Student: The target is a UspA domain-containing protein from unclassified Micavibrio.

Target sequence: MDEIERAEEKLMIKDGGVYLLVVDQSSEFKNALRTAAAYASSHNAHVALLEVIEEPGFQQWGAVEAQMIQEARKKSEEHLWDAAQLLYDIGCPYPSFYIEAGNSQEALLRVLDDDHDVRALVLAASPSSNPLISYFSGKGLSNLKVPLFIIPE

Starting binder: MVEIKKIEPGELEIIIDPEEEKKNPEKPITHYAAFPNGEVDPADLKLIKDFAKAGLEVAKEELAEQ

Backbone model:
């Protein structure tokens, strides 16, 4: 490990750990984001943002499918930058971005398996607009390796 | 101001401002925490309290902006 990589690891590793949020456009998400940002600013923690993009339906033509994925990715990038702007306005450090395609539960669990620094998962409590709440209210909780925080509207 | 109630093994309700919740029950000031194995580590409890205090500050700022 060279000096640059070691220095970057020190800058990315914080005492309070990584707090992973799943991005959506609800007011509940914005409240959860503000709460996580306030905590991170006070406790030397890092915020990570995950957006899961919808895969195209079955029976798609290849060129149509590729275009739909590209458009979904562009939209996701806009959502992530909007959330990053909210963090910046609060004075929170620059967040990490994850963009995953497919099933939300599987994408989230992949990120948790890949990022061992995650200390907690933070979800906004909007069951009608956040299917992850339904999943983790059932048997999905046993698949988590970190505490789940739920911030209601 | 922060009050923590155990709901089920490994599930906590965190009441951030119980007096304000009584005055304005339509604006939620309660957080929930769930722990995968039904156990709450003392370090996790401190984390919950600190996170809840951050939520209280956010709620106060939102009220002041209105």
């Amino acid at each position: 490990m060279d000096e640059i990589e070691r220095a970057e690891e020190k800058l990315m590793i914080k005492d309070g750990g990584v707090y992973l949020l799943v991005v959506d456009q609800s007011s509940e998400f914005k409240n959860a984001l503000r709460t996580a940002a306030a905590y991170a600013s006070s406790h030397n923690a890092h915020v990570a943002l995950l957006e899961v993009i919808e895969e195209p339906g079955f029976q798609q033509w290849g060129a149509v499918e590729a275009q739909m994925i590209q458009e979904a990715r562009k939209k996701s990038e806009e959502h992530l930058w909007d959330a990053a702007q909210l963090l910046y306005d609060i004075g929170c450090p620059y967040p990490s971005f994850y963009i995953e395609a497919g099933n939300s539960q599987e994408a989230l669990l992949r990120v948790l398996d890949d990022d061992h620094d995650v200390r907690a998962l933070v979800l906004a409590a909007s069951p009608s607009s956040n299917p992850l709440i339904s999943y983790f209210s059932g048997k999905g909780l046993s698949n988590l390796k970190v505490p789940l925080f739920i911030i209601p509207e | 101001m922060v009050e923590i109630k155990k709901i089920e093994p490994g599930e906590l309700e965190i009441i951030i401002d119980p007096e304000e919740e009584k005055k304005n029950p339509e604006k939620p000031i309660t957080h929930y925490a769930a722990f995968p194995n039904g156990e709450v580590d003392p370090a996790d409890l401190k984390l919950i309290k600190d996170f809840a205090k951050a939520g209280l500050e956010v709620a106060k700022e939102e009220l002041a902006e209105q």

Tutor: However plausible they look, all structures and binding effects here are computed, not measured.

Student: Binder Pro36, in a loop, rests on target Leu144 and Val146, and helical Val58 on target Arg34. Would Pro36→Met/Val58→Trp be expected to raise or lower binding?

Tutor: Lower it, most likely. No reliable pose emerges. Losing proline's rigidity or adding tryptophan's bulk could be responsible.

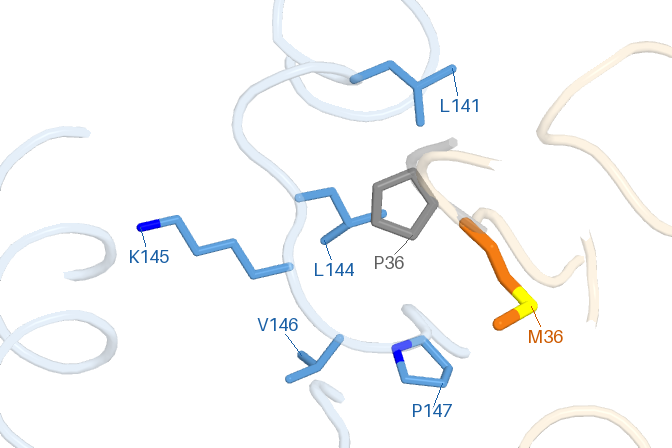
Pro36→Met near target Leu144 and Val146, with the old side chain gray, the new one orange and target residues blue. In every panel, a dashed line is a polar contact in that particular model; the text goes by what most predictions agree on, which may be fewer bonds.

Student: Binder Ala54 lies against target Ala38 and Tyr39. Is Ala54→Trp/Val58→Glu bad news for binding?

Tutor: Yes, very bad news in the prediction, with no dependable pose. Tryptophan may not fit where the helices meet, though the glutamate could also contribute.

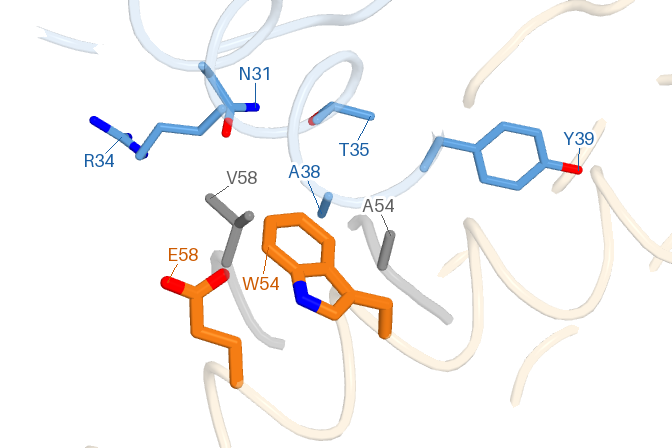
Ala54→Trp/Val58→Glu near target Arg34, Ala38 and Tyr39.

Student: Binder Tyr32 pairs backbones with target Ile150 and packs against it and Pro152. Tyr32→Asp/Val58→Ser: keep or toss?

Tutor: Toss; predicted binding worsens greatly, and the pose is uncertain. Both replacements give up nonpolar surface, and aspartate generally suits strands poorly.

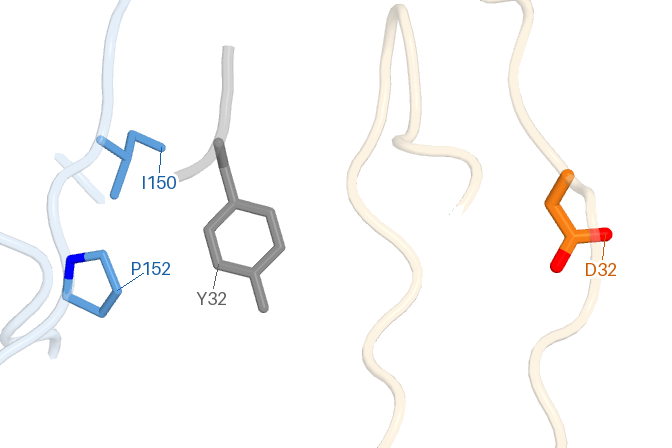
Tyr32→Asp overlaid on the reference pose, near target Ile150 and Pro152.

Student: Binder Ala33 sits on target Phe149, while Glu62 grazes target Asn31 and Arg34. Is binding lower or higher after Ala33→Gly/Glu62→Leu?

Tutor: Lower, by prediction, with no trustworthy pose. Glycine may loosen the strand and leave Phe149 less covered, but this pair alone cannot assign blame.

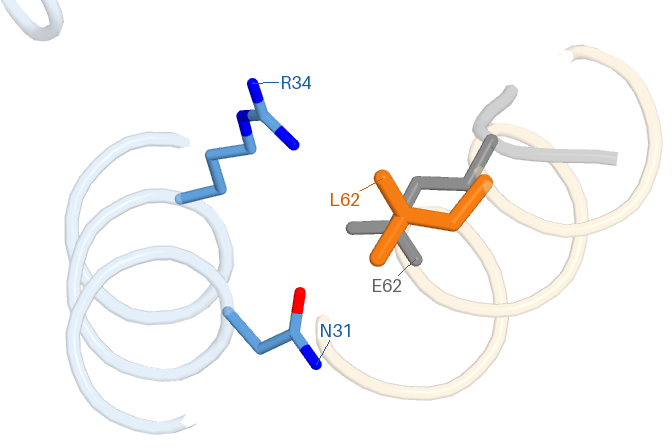
Glu62→Leu near target Asn31 and Arg34.

Student: Binder Glu26, in a loop, has no lasting target contact, and helical Ala43 just reaches target Arg119. Should Glu26→Leu/Ala43→Leu raise or lower binding?

Tutor: The prediction is lower, with no settled pose. Such sparse contacts don't explain why.

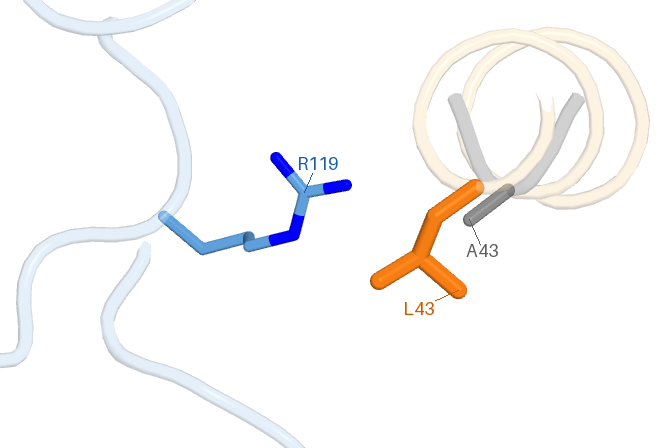
Ala43→Leu near target Arg119.

Student: Binder Ala34 touches target Leu141 and pairs backbones with Leu148. Is Ala34→Gln/Glu62→Leu bad news?

Tutor: No, it's predicted good news, and this mutant becomes the reference. Gln34 keeps those contacts and adds target Ser137, while Leu62 only brushes Asn31. The longer reach at binder position 34 probably helps, though neither replacement is isolated.

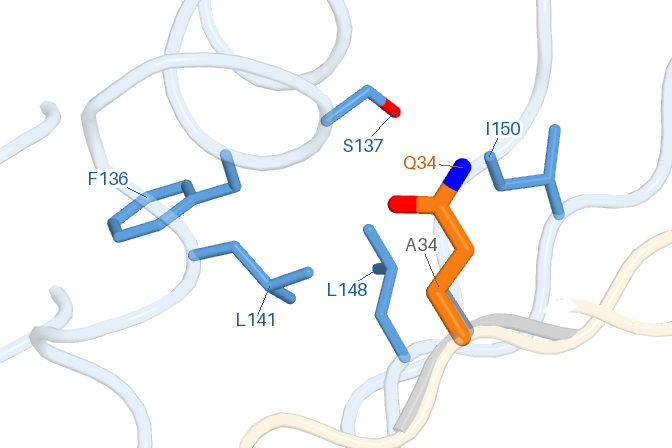
Ala34→Gln near target Ser137, Leu141 and Leu148.

Student: Binder Leu12, on the second strand, makes no steady target contact. Leu12→Phe: keep or toss?

Tutor: Keep; predicted binding improves greatly, making this the reference. Phe12 has no steady target contact either, but binder Val58 gains target Thr35 and binder Glu65 forms a salt bridge with target Arg34, while binder Ile48 leaves Phe149. Perhaps the ring improves the binder's own packing and reseats its helix.

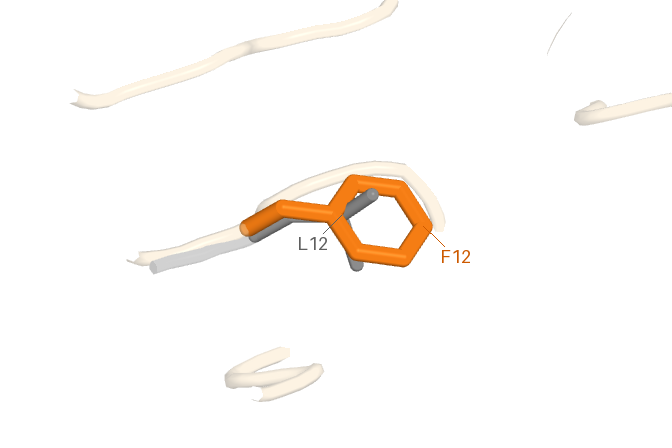
Leu12→Phe, with no target residue close enough to draw.

Student: Gly55, in the binder's helix, skims target Thr35. Is binding lower or higher after Gly55→Ala?

Tutor: Lower, as modelled. Ala55 still only skims Thr35. Binder Ile29 and His31 gain target Pro152, and Gln34 packs against Leu148, but binder Phe51 loses target Ala36. Even a methyl group may nudge the helices apart.

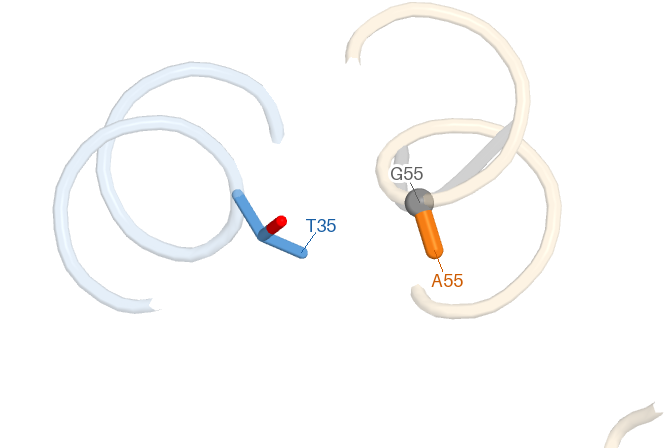
Gly55→Ala beside target Thr35.

Student: Binder Phe35 rests on target Pro147, and Leu47 nestles among target Tyr19, Tyr39, Arg119 and Phe149. Would Phe35→Met/Leu47→Ala raise or lower binding?

Tutor: Lower it sharply, the prediction says, leaving no reliable pose. Alanine probably underfills that largely aromatic pocket, and losing the Phe35 ring may add to the cost.

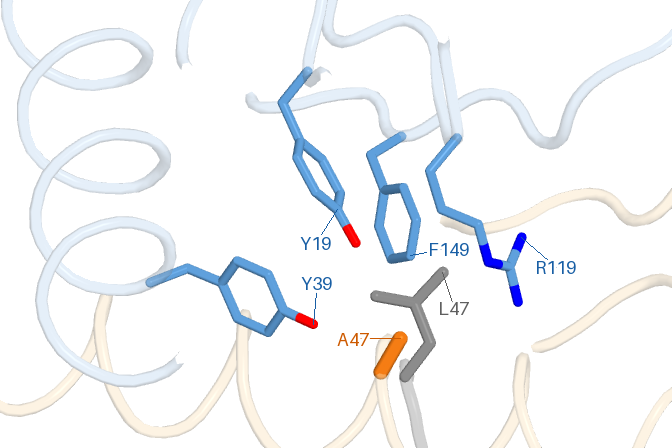
Leu47→Ala overlaid on the reference pose, among target Tyr19, Tyr39, Arg119 and Phe149.

Student: Binder Gln34 now touches target Ser137 and pairs with Leu148; helical Ala52 has no steady contact. Is Gln34→Met/Ala52→Gly bad news?

Tutor: No, predicted binding improves, and both replacements enter the reference. Met34 keeps those contacts and recovers target Leu141, and binder Ile14 gains Phe149. Gly52 stays out of contact. Methionine plausibly suits the leucine better than an amide does, but glycine's share is unknown.

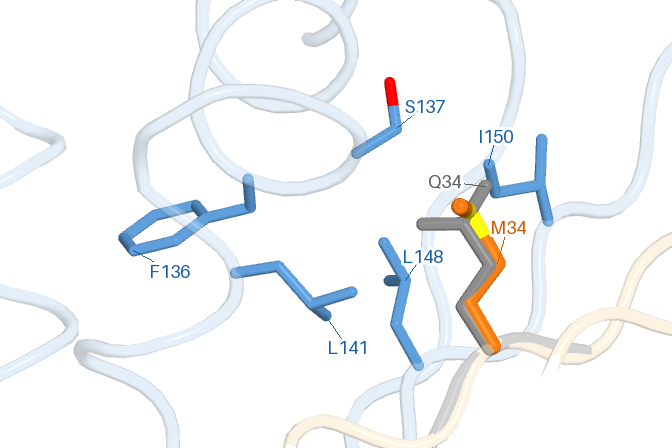
Gln34→Met near target Ser137, Leu141 and Leu148.

Student: Binder Glu57 grazes target Ala38, and Leu62 grazes target Asn31 and Arg34. Glu57→Ala/Leu62→Arg: keep or toss?

Tutor: Either; predicted binding is about the same, so the reference stays. Ala57 loses touch, while Arg62 packs against Asn31 and hydrogen-bonds to the backbone of target Glu153. Such peripheral contacts may be worth little, or the replacements may cancel.

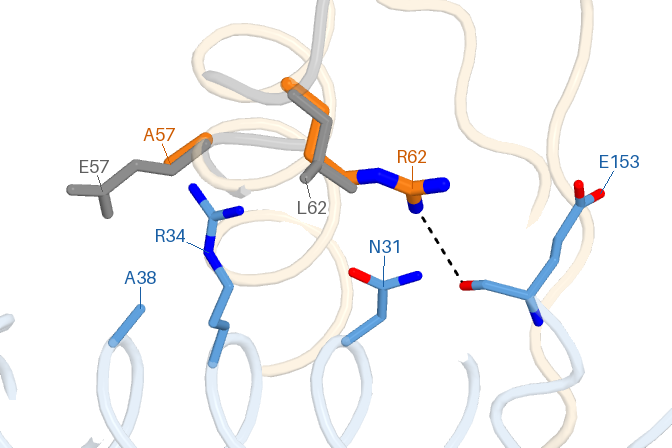
Glu57→Ala/Leu62→Arg near target Asn31, Arg34, Ala38 and Glu153.

Student: Helical binder Lys46 just brushes target His43. Is binding lower or higher after Lys46→Arg?

Tutor: Much lower in the prediction, with no dependable pose. The charge is unchanged, and that faint contact doesn't account for the drop.

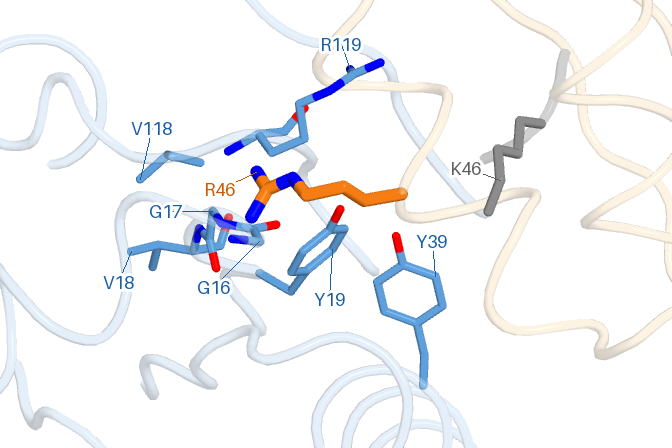
Lys46→Arg overlaid on the reference pose, near target Tyr19, Tyr39 and Arg119.

Student: On the binder's pairing strand, Thr30 grazes target Pro152 and His31 lies on target Ile151. Should Thr30→Trp/His31→Met raise or lower binding?

Tutor: It is expected to lower it. Trp30 and Met31 merely match the old contacts, and binder Val58 loses target Thr35. The extra nonpolar bulk apparently finds nothing new to cover.

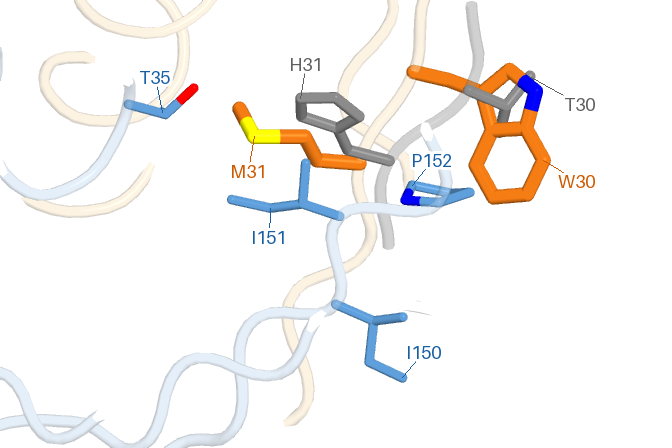
Thr30→Trp/His31→Met near target Ile151 and Pro152.

Student: Back to binder Gly55, which skims target Thr35. Is Gly55→Ile bad news?

Tutor: Yes, predicted binding falls steeply. Ile55 packs against Thr35 and binder His31 gains target Pro152, but binder Tyr32 loses Pro152 and Phe51 loses target Tyr19 and Ala36. As with alanine, the side chain seems to act as a wedge, and the larger one costs more.

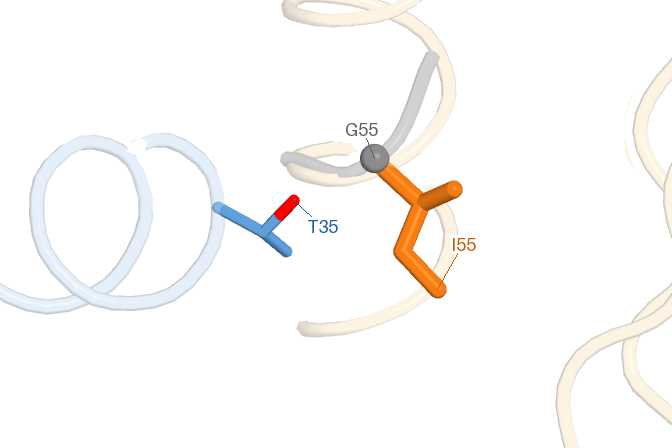
Gly55→Ile beside target Thr35.

Student: Binder Tyr32 covers target Ile150 and Pro152, and Val58 now covers target Arg34 and Thr35. Tyr32→Val/Val58→Asn: keep or toss?

Tutor: Toss; modelled binding worsens. Val32 keeps its pairing and packing with Ile150 but misses Pro152. Asn58 keeps Arg34 and hydrogen-bonds to target Asn31, but loses Thr35. The new bond probably cannot repay the lost packing.

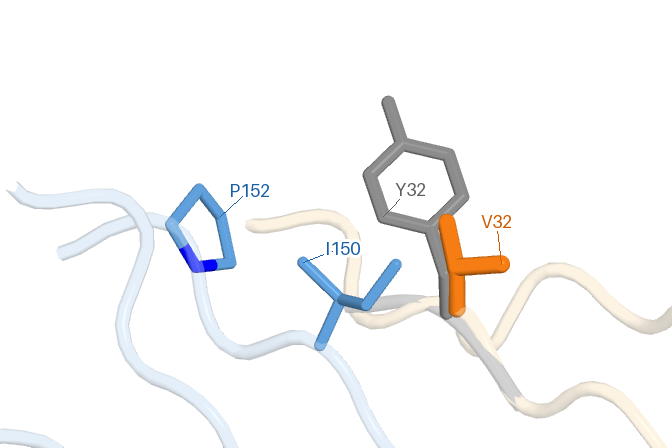
Tyr32→Val near target Ile150 and Pro152.

Student: Binder Glu61 forms a salt bridge with target Arg34, which Val58 also touches. Is binding lower or higher after Val58→Asn/Glu61→Met?

Tutor: Lower, as computed. Asn58 again misses Thr35, and uncharged Met61 has no steady contact. Farther off, binder Asp44 loses its salt bridge with target Arg119, and Leu47 loses Tyr19 and Arg119, suggesting that the helix shifts.

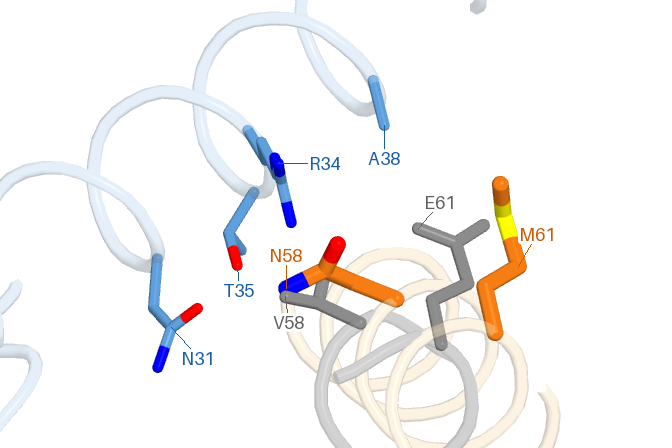
Val58→Asn/Glu61→Met near target Asn31, Arg34 and Thr35.

Student: Binder Leu47 fills the pocket beside target Tyr39 and Phe149, and Glu65 pairs with target Arg34. Would Leu47→Ile/Glu65→Pro raise or lower binding?

Tutor: Lower it greatly, by prediction. Ile47 keeps leucine's partners and binder Ile48 regains Phe149, but both Pro65 and Glu61 are left without a salt bridge to Arg34. Proline may fray the helix end, though isoleucine's branching could also matter.

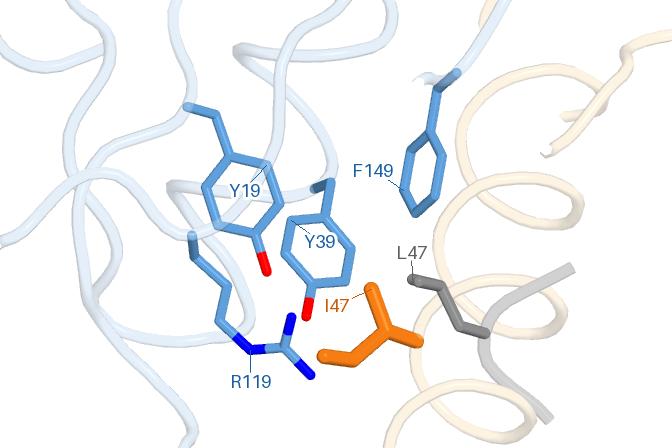
Leu47→Ile among target Tyr19, Tyr39, Arg119 and Phe149.

Student: Which design is best overall?

Tutor: The one carrying Leu12→Phe/Ala34→Met/Ala52→Gly/Glu62→Leu. It is predicted to bind far better than the start, with a confidently modelled interface.

Final binder: MVEIKKIEPGEFEIIIDPEEEKKNPEKPITHYAMFPNGEVDPADLKLIKDFGKAGLEVAKELLAEQ

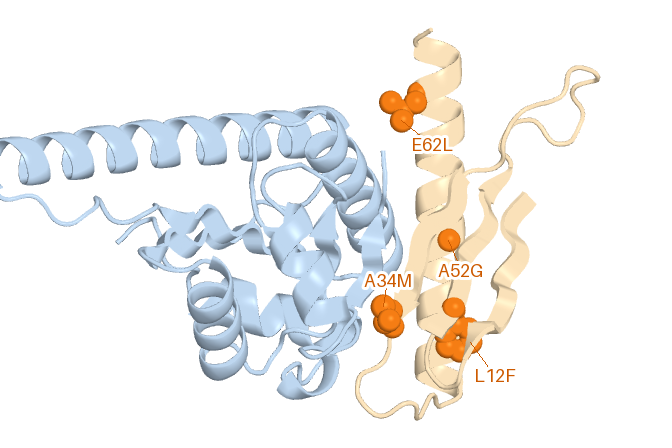
The final complex, target pale blue and binder pale orange, with side chains that differ from the start as orange spheres.

Student: So what does this target want from a binder?

Tutor: The predictions favor a strand and a helix working together. The strand pairs with target Leu148 and Ile150 through binder positions 34 and 32. It carries an aromatic ring at 32 reaching Pro152, alanine at 33 against Phe149, and a long nonpolar side chain at 34 reaching Ser137 and Leu141. Binder Phe35 and Pro36 cover the adjoining target loop.

The helix sets Leu47 and Phe51 against target Tyr19, Tyr39 and Phe149, stays small at 54, and has glycine at 55 and valine at 58. Binder acids meet the target's arginines: Asp44 with Arg119, and Glu61 and Glu65 with Arg34. Away from the interface, phenylalanine is favored at binder position 12.

The predictions argue against enlarging binder Gly55 and against arginine at 46. Less certainly, because those replacements came in pairs, they discourage shrinking Tyr32, Ala33 or Leu47, adding bulk at 54, making 58 polar, or removing the acids facing Arg34.